User: An exposed leucine on a target helix, ringed by leucines from my starting minibinder, marks this site on the PTS IIA-like nitrogen-regulatory protein PtsN from Magnetospirillum fulvum.

Target: MNLMKIGDLIQPQSVLTGVRVGCKREALGLLARQAASRTGQPERAILNALVDRERLGSTGVGSGIAVPHARLPGLDSLCAVFLKLDRAIDFDAIDEQPVDLLILLLSSETAGADHLRTLSQVCRMLRDDHVCQTLRRTTNATELYSFLIGQLGLVQAIPPA

Starting binder: DDEIKELLDVFFELVFEFFGIPEDKKKLRAILRKIALKELDKFKKIYADDDDDGGGDEELSEDELLQILESVLLRVMVGEFEKLIKKLKKQ

In silico complex, binder last:
Amino acid sequence: MNLMKIGDLIQPQSVLTGVRVGCKREALGLLARQAASRTGQPERAILNALVDRERLGSTGVGSGIAVPHARLPGLDSLCAVFLKLDRAIDFDAIDEQPVDLLILLLSSETAGADHLRTLSQVCRMLRDDHVCQTLRRTTNATELYSFLIGQLGLVQAIPPA
Amino acid sequence: DDEIKELLDVFFELVFEFFGIPEDKKKLRAILRKIALKELDKFKKIYADDDDDGGGDEELSEDELLQILESVLLRVMVGEFEKLIKKLKKQ
């Protein structure tokens, strides 16, 4: 039984809104900086891992959404950062749509199957049109955080159909 | 060894959650295995230019397998293989 505390995955300061970046690399840079602040890991190492992962294929999953992710040595637990952009950017997404919603996932190298489970849970949440509509309409970071925590709790609690 | 089996079991469970359980699970597993092997070849080509690796029968490390399954899972979730998986469910 894998019981993950939602507060360990995402924290209020890890929810960024009202942000503009000019390109994919700047978005990854901002995510890496926030993740570095939260995890104590070097910003450059996080950014390099994210860029290296993008070389294997874009993490833009479509419908304006990207899930940049990587595994890093030295992490104790999973880390997520949510970013909502005021203006969508080109992210080389599979459906060629620009991206305005990003969730960064960082895992420890020892997470194993937990990495796959968490990635799936985040992607499953973000394929729900109602969830994404609410995320895009909500401008207050505290409200976004509360909504995200609630949605992640629902995905973890509901068995797969 | 047991960790590799666990990763594969979780991977297939997650794929089945997204698309439902097909009538021919063996066919779906075979197709996903082919896709994973194709991703493995792509992954090895990216890193092979940095080191000399003369083995033809290399076993996957847990880290390599996890990276490949991660890539395949993301591709499945973005619908790149959706047409193929839907064909399998209709059979």

How are mutations judged?

Expert: Each design is compared with the running best, initially your starting binder. All structures and effects on binding are computed, not measured.

User: What does F43→Y + E70→A do, in binder helices 2 and 3?

Expert: Predicted affinity increases, making this the running best. Y43 keeps phenylalanine's contact with target L56. A70 gives up glutamate's hydrogen bond to target H115 and only grazes that area, which may suit a small neutral residue better than an acid. Binder S71 also gains a hydrogen bond to target R53, and neither mutation can take sole credit.

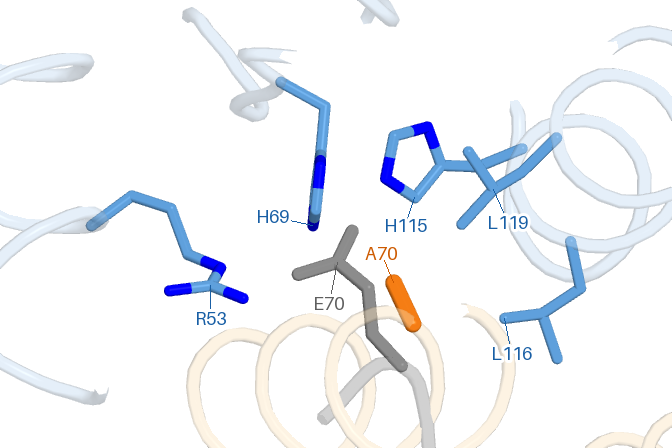
E70→A near target R53, H69, H115, L116 and L119, with the old side chain gray, the new one orange and target residues blue. Here and below, any dashes link polar atoms that lie close in one sampled model; a bond that most other predictions lack is treated as absent in the text.

User: And L7→N + L69→D + L73→I, in helices 1 and 3?

Expert: This design is predicted to bind far worse and is dropped. The original leucines cover target G112, A113, L116, L119 and S120. The variant cannot be placed reliably, so its contacts are unknown, but an acid beside the target's nonpolar L116 is plausibly costly.

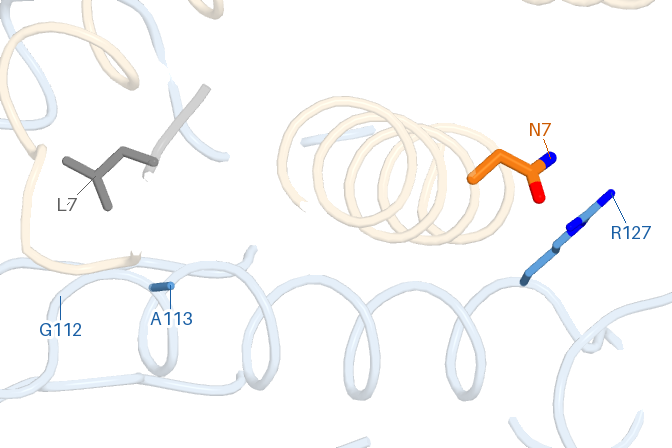
L7→N laid onto the earlier design's pose, with target G112, A113 and R127.

User: What about V78→F + F81→H, in a loop and helix 4?

Expert: It ranks higher, and both mutations carry forward. F78 keeps valine's contacts with target V61 and C123 and also reaches R127, so the ring may fill this patch better. Binder position 81 has no lasting contact either way, though its effect isn't isolated.

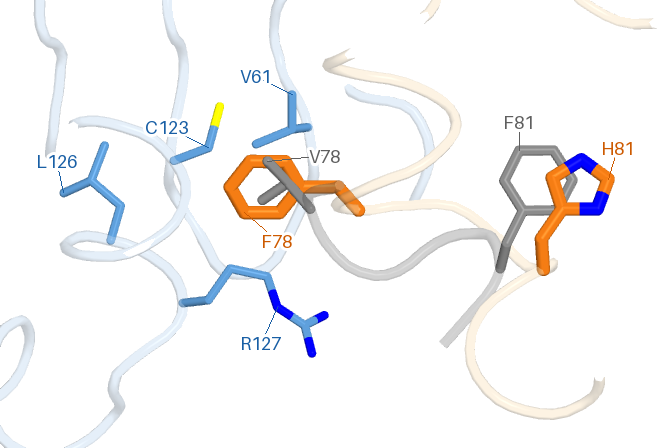
V78→F + F81→H with target V61, C123, L126 and R127.

User: How does D50→L + G54→K + S71→A fare?

Expert: The combination is predicted to boost binding and becomes the running best. On helix 2, L50 settles against target R55 and L56, where aspartate made no stable contact. Loop position 54 stays uninvolved, and A71 on helix 3 loses the hydrogen bond to target R53. The added nonpolar packing may outweigh that loss.

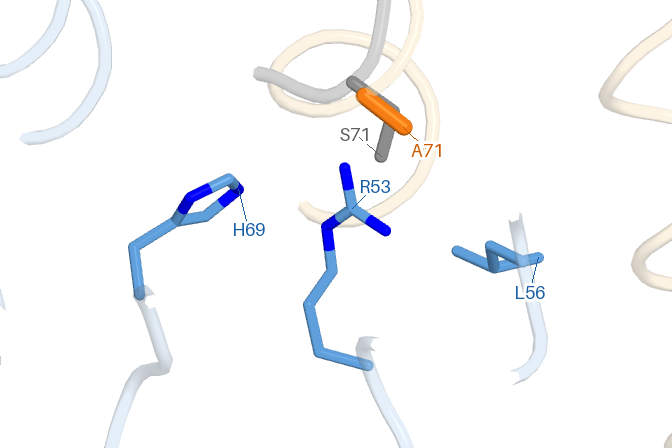
S71→A beside target R53, L56 and H69.

User: What follows from L14→Y + R75→K, in helices 1 and 3?

Expert: Predicted affinity decreases, so neither stays. Y14 hydrogen-bonds to target R117 but loses leucine's contact with S120, while K75 lets go of target I94. Binder L7 and V10 also lose contacts, suggesting that the ring disturbs how helix 1 sits.

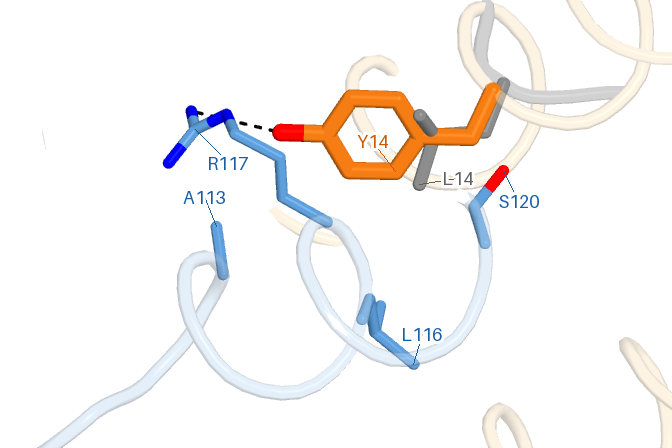
L14→Y with target A113, L116, R117 and S120.

User: And F18→M + E82→R, in helices 1 and 4?

Expert: The ranking hardly moves, and the running best stands. M18 retains contact with target R124 and R127 and adds S120 and C123. R82 replaces a salt bridge to target R127 with neighbouring positive charges. The gain and loss may cancel.

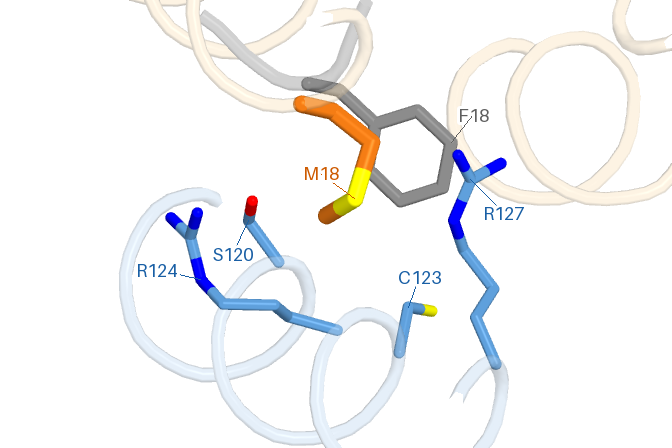
F18→M with target S120, C123, R124 and R127.

User: What happens with E17→N + L69→I + L74→A?

Expert: It ranks far lower and is discarded. On helix 3, L74 spans target T59, V61, H69 and L119, whereas alanine merely brushes C123, probably leaving a hollow. I69 still meets target L116, and N17 on helix 1 trades a faint contact with target R124 for packing against P160.

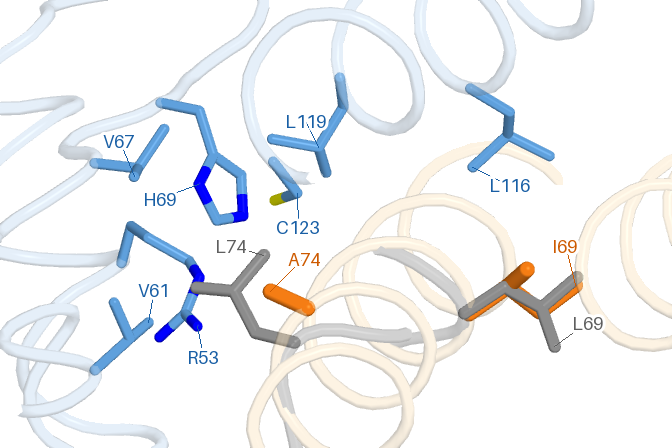
L74→A + L69→I with target V61, H69, L116, L119 and C123.

User: How about L74→F + F78→V?

Expert: This pair is predicted to diminish binding, so the running best is unchanged. F74 keeps leucine's partners and adds target V67 and C123, but V78 loses target C123 and R127, holding only V61. Extra bulk at binder position 74 apparently doesn't replace the ring at 78.

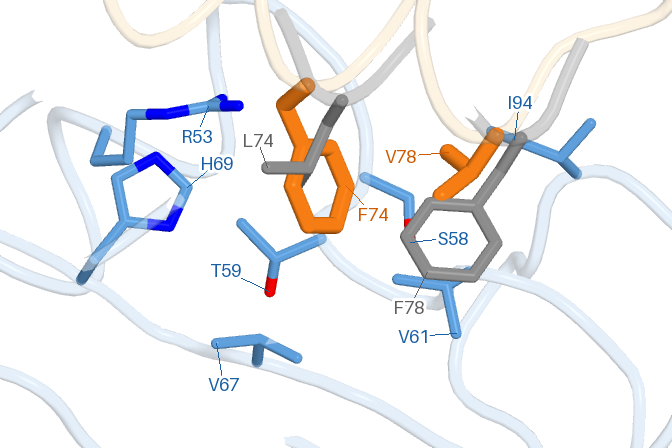
L74→F + F78→V with target T59, V61, V67, H69 and I94.

User: What does D63→N + M77→I do, within helix 3?

Expert: Predicted affinity stays about level, and neither is kept. N63 swaps a salt bridge to target R71 for a hydrogen bond and removes a negative charge near target E109, possibly an even trade. I77 rests against target C123 and R127, losing the S120 contact and a backbone hydrogen bond to R127.

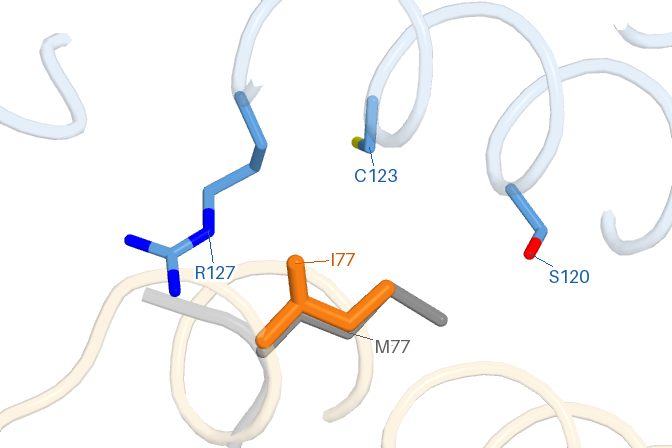
M77→I beside target S120, C123 and R127.

User: And L14→F + Y43→F + A70→L?

Expert: The design is predicted to bind worse and is set aside. L70 packs more fully against target H69, H115, L116 and L119, and F43 still meets target L56. F14, like tyrosine, loses target S120, while binder L7, V10 and L69 lose contacts. The larger side chains may prop the helices away.

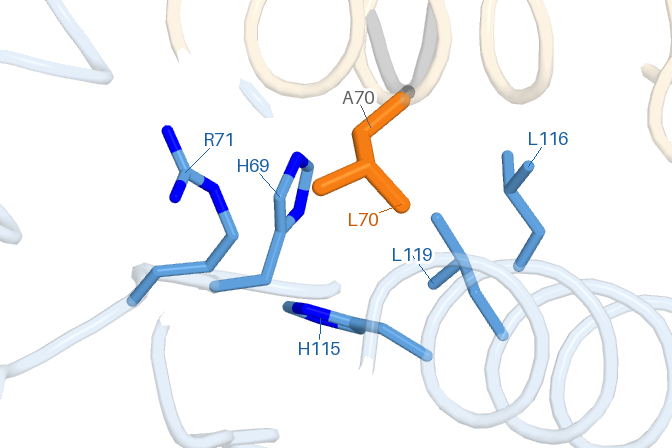
A70→L among target H69, R71, H115, L116 and L119.

User: What about L7→Q + Y43→W?

Expert: It ranks lower, so both are dropped. Q7 loses leucine's contact with target A113 and only skims L116. W43 keeps target L56 and extends to G57. Weaker packing by helix 1 could be responsible, though the tryptophan isn't tested alone.

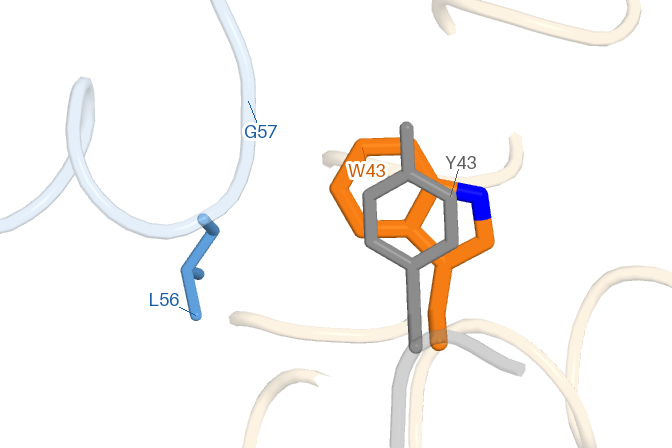
Y43→W beside target L56 and G57.

User: How does L14→Y + Y43→R compare?

Expert: Predicted affinity decreases, leaving the running best in place. Y14 again loses target S120. R43 hydrogen-bonds to the backbone of target L56 instead of packing against it, and binder L50 loses that leucine too. Uncovering it may add to the cost of a ring at binder position 14.

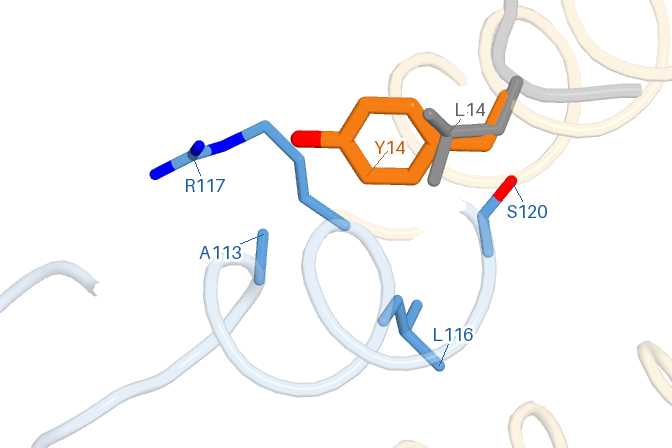
L14→Y near target A113, L116, R117 and S120.

User: What comes of D41→K + I46→K + L73→M?

Expert: This one is predicted to bind better and becomes the running best. On helix 2, K41 makes no persistent contact, while K46 preserves isoleucine's packing against target L56 and adds a hydrogen bond to its backbone. On helix 3, flexible M73 reaches target L116 as well as L119 and S120. Either gain could contribute.

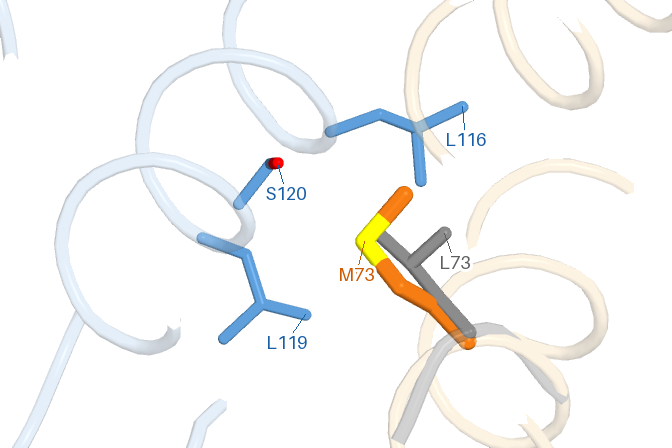
L73→M with target L116, L119 and S120.

User: And L7→H + D63→N + Q67→D?

Expert: It ranks about the same and isn't adopted. H7 keeps target A113 and adds G112. On helix 3, N63 hydrogen-bonds to target R71, while D67 takes over the salt bridge from a position that previously made little contact. Moving the charge may simply preserve the pairing.

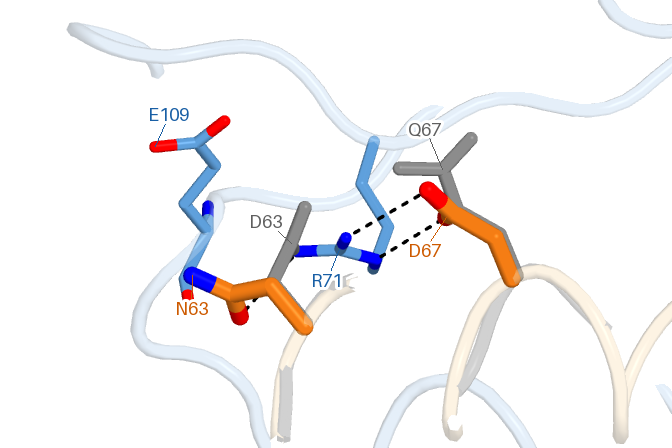
D63→N + Q67→D with target R71 and E109.

User: What is the effect of A71→Q + F78→I?

Expert: Together they are predicted to diminish binding, and neither carries forward. Binder Q71 keeps target L56, adds G57 and hydrogen-bonds to R53. I78 touches target V61 and C123, as phenylalanine does. These contacts don't explain the decline.

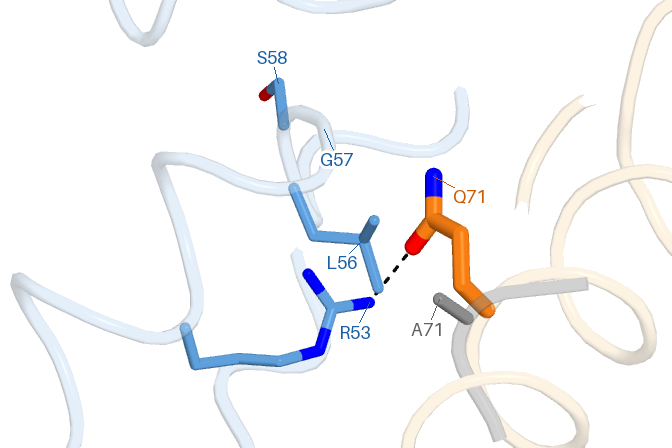
A71→Q beside target R53, L56, G57 and S58.

User: How about F18→Q + I21→V + G79→P, in helix 1 and two loops?

Expert: Predicted affinity decreases sharply, so the running best holds. Q18 retains target R124 but loses C123 and R127. Binder position 21 stays off the interface, and P79 moves against target I94. Binder K46 and L50 also lose interactions with target L56. Both the missing ring and a stiffer loop could contribute.

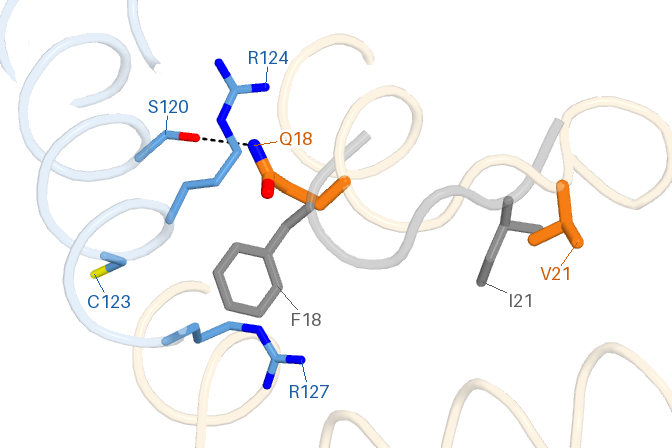
F18→Q + I21→V with target S120, C123, R124 and R127.

User: What does L50→K + L66→I + M73→I give?

Expert: The design ranks lower and is dropped. K50 gains a salt bridge to target D52 but leaves L56. On helix 3, I66 adds target H115, while I73 loses target S120. The new charge pair may not repay the lost packing, and isoleucine's branching may fit this helix less well.

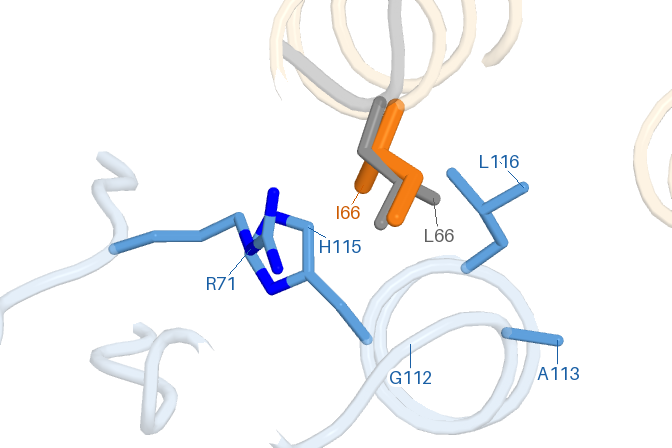
L66→I with target R71, G112, H115 and L116.

User: And E17→V + L66→Q + M73→N?

Expert: It is predicted to bind much worse and isn't kept. Q66 hydrogen-bonds to the backbone of target G112 but loses L116. N73 scarcely reaches target L116 and loses L119 and S120, while V17 shifts from target I158 to P160. Polar amides are probably poor cover for those target leucines.

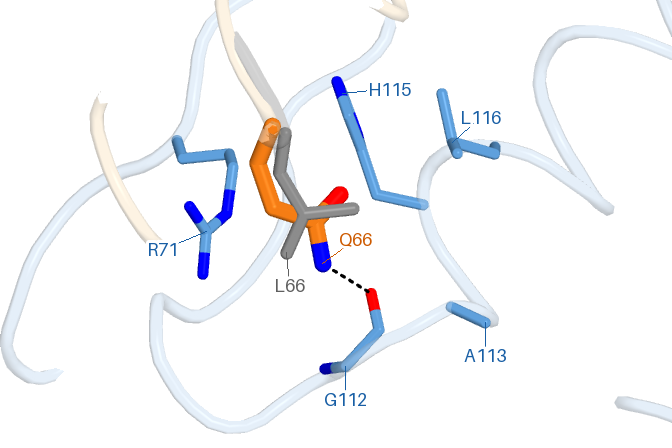
L66→Q with target R71, G112, H115 and L116.

User: Which design is best overall?

Expert: The one carrying F43→Y + E70→A + V78→F + F81→H + D50→L + G54→K + S71→A + D41→K + I46→K + L73→M. It ranks far higher than the start, and its interface is predicted with confidence.

Sequence: DDEIKELLDVFFELVFEFFGIPEDKKKLRAILRKIALKELKKYKKKYADLDDDKGGDEELSEDELLQILAAVMLRVMFGEHEKLIKKLKKQ

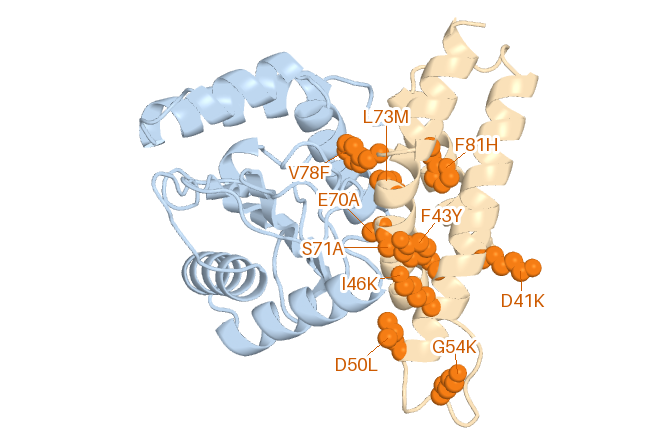
The whole final complex, with the target pale blue, the binder pale orange and side chains that differ from the start as orange spheres.

User: What does this target want from a binder?

Expert: The predictions favor nonpolar cover for the target helix bearing L116, L119 and S120, supplied by binder L14, L66, L69 and M73, with L7 and V10 against target A113. Binder L74 spans target T59, V61, H69 and L119, while binder F18, M77 and F78 gather around target C123. Target L56 is covered by binder Y43, K46, L50 and A71, the lysine also bonding to its backbone. The favored designs keep binder positions 70 and 71 small, and target R71 appears to accept either an acid or an amide at binder position 63.

Because the mutations come in groups, lessons about single positions are inferences. On the binder, the predictions argue against aromatic rings at 14, shrinking 74, replacing the ring at 78 with valine or isoleucine, and putting amides or acids at 18, 66, 69 or 73. They generally favor keeping nonpolar packing over trading it for a new hydrogen bond or salt bridge.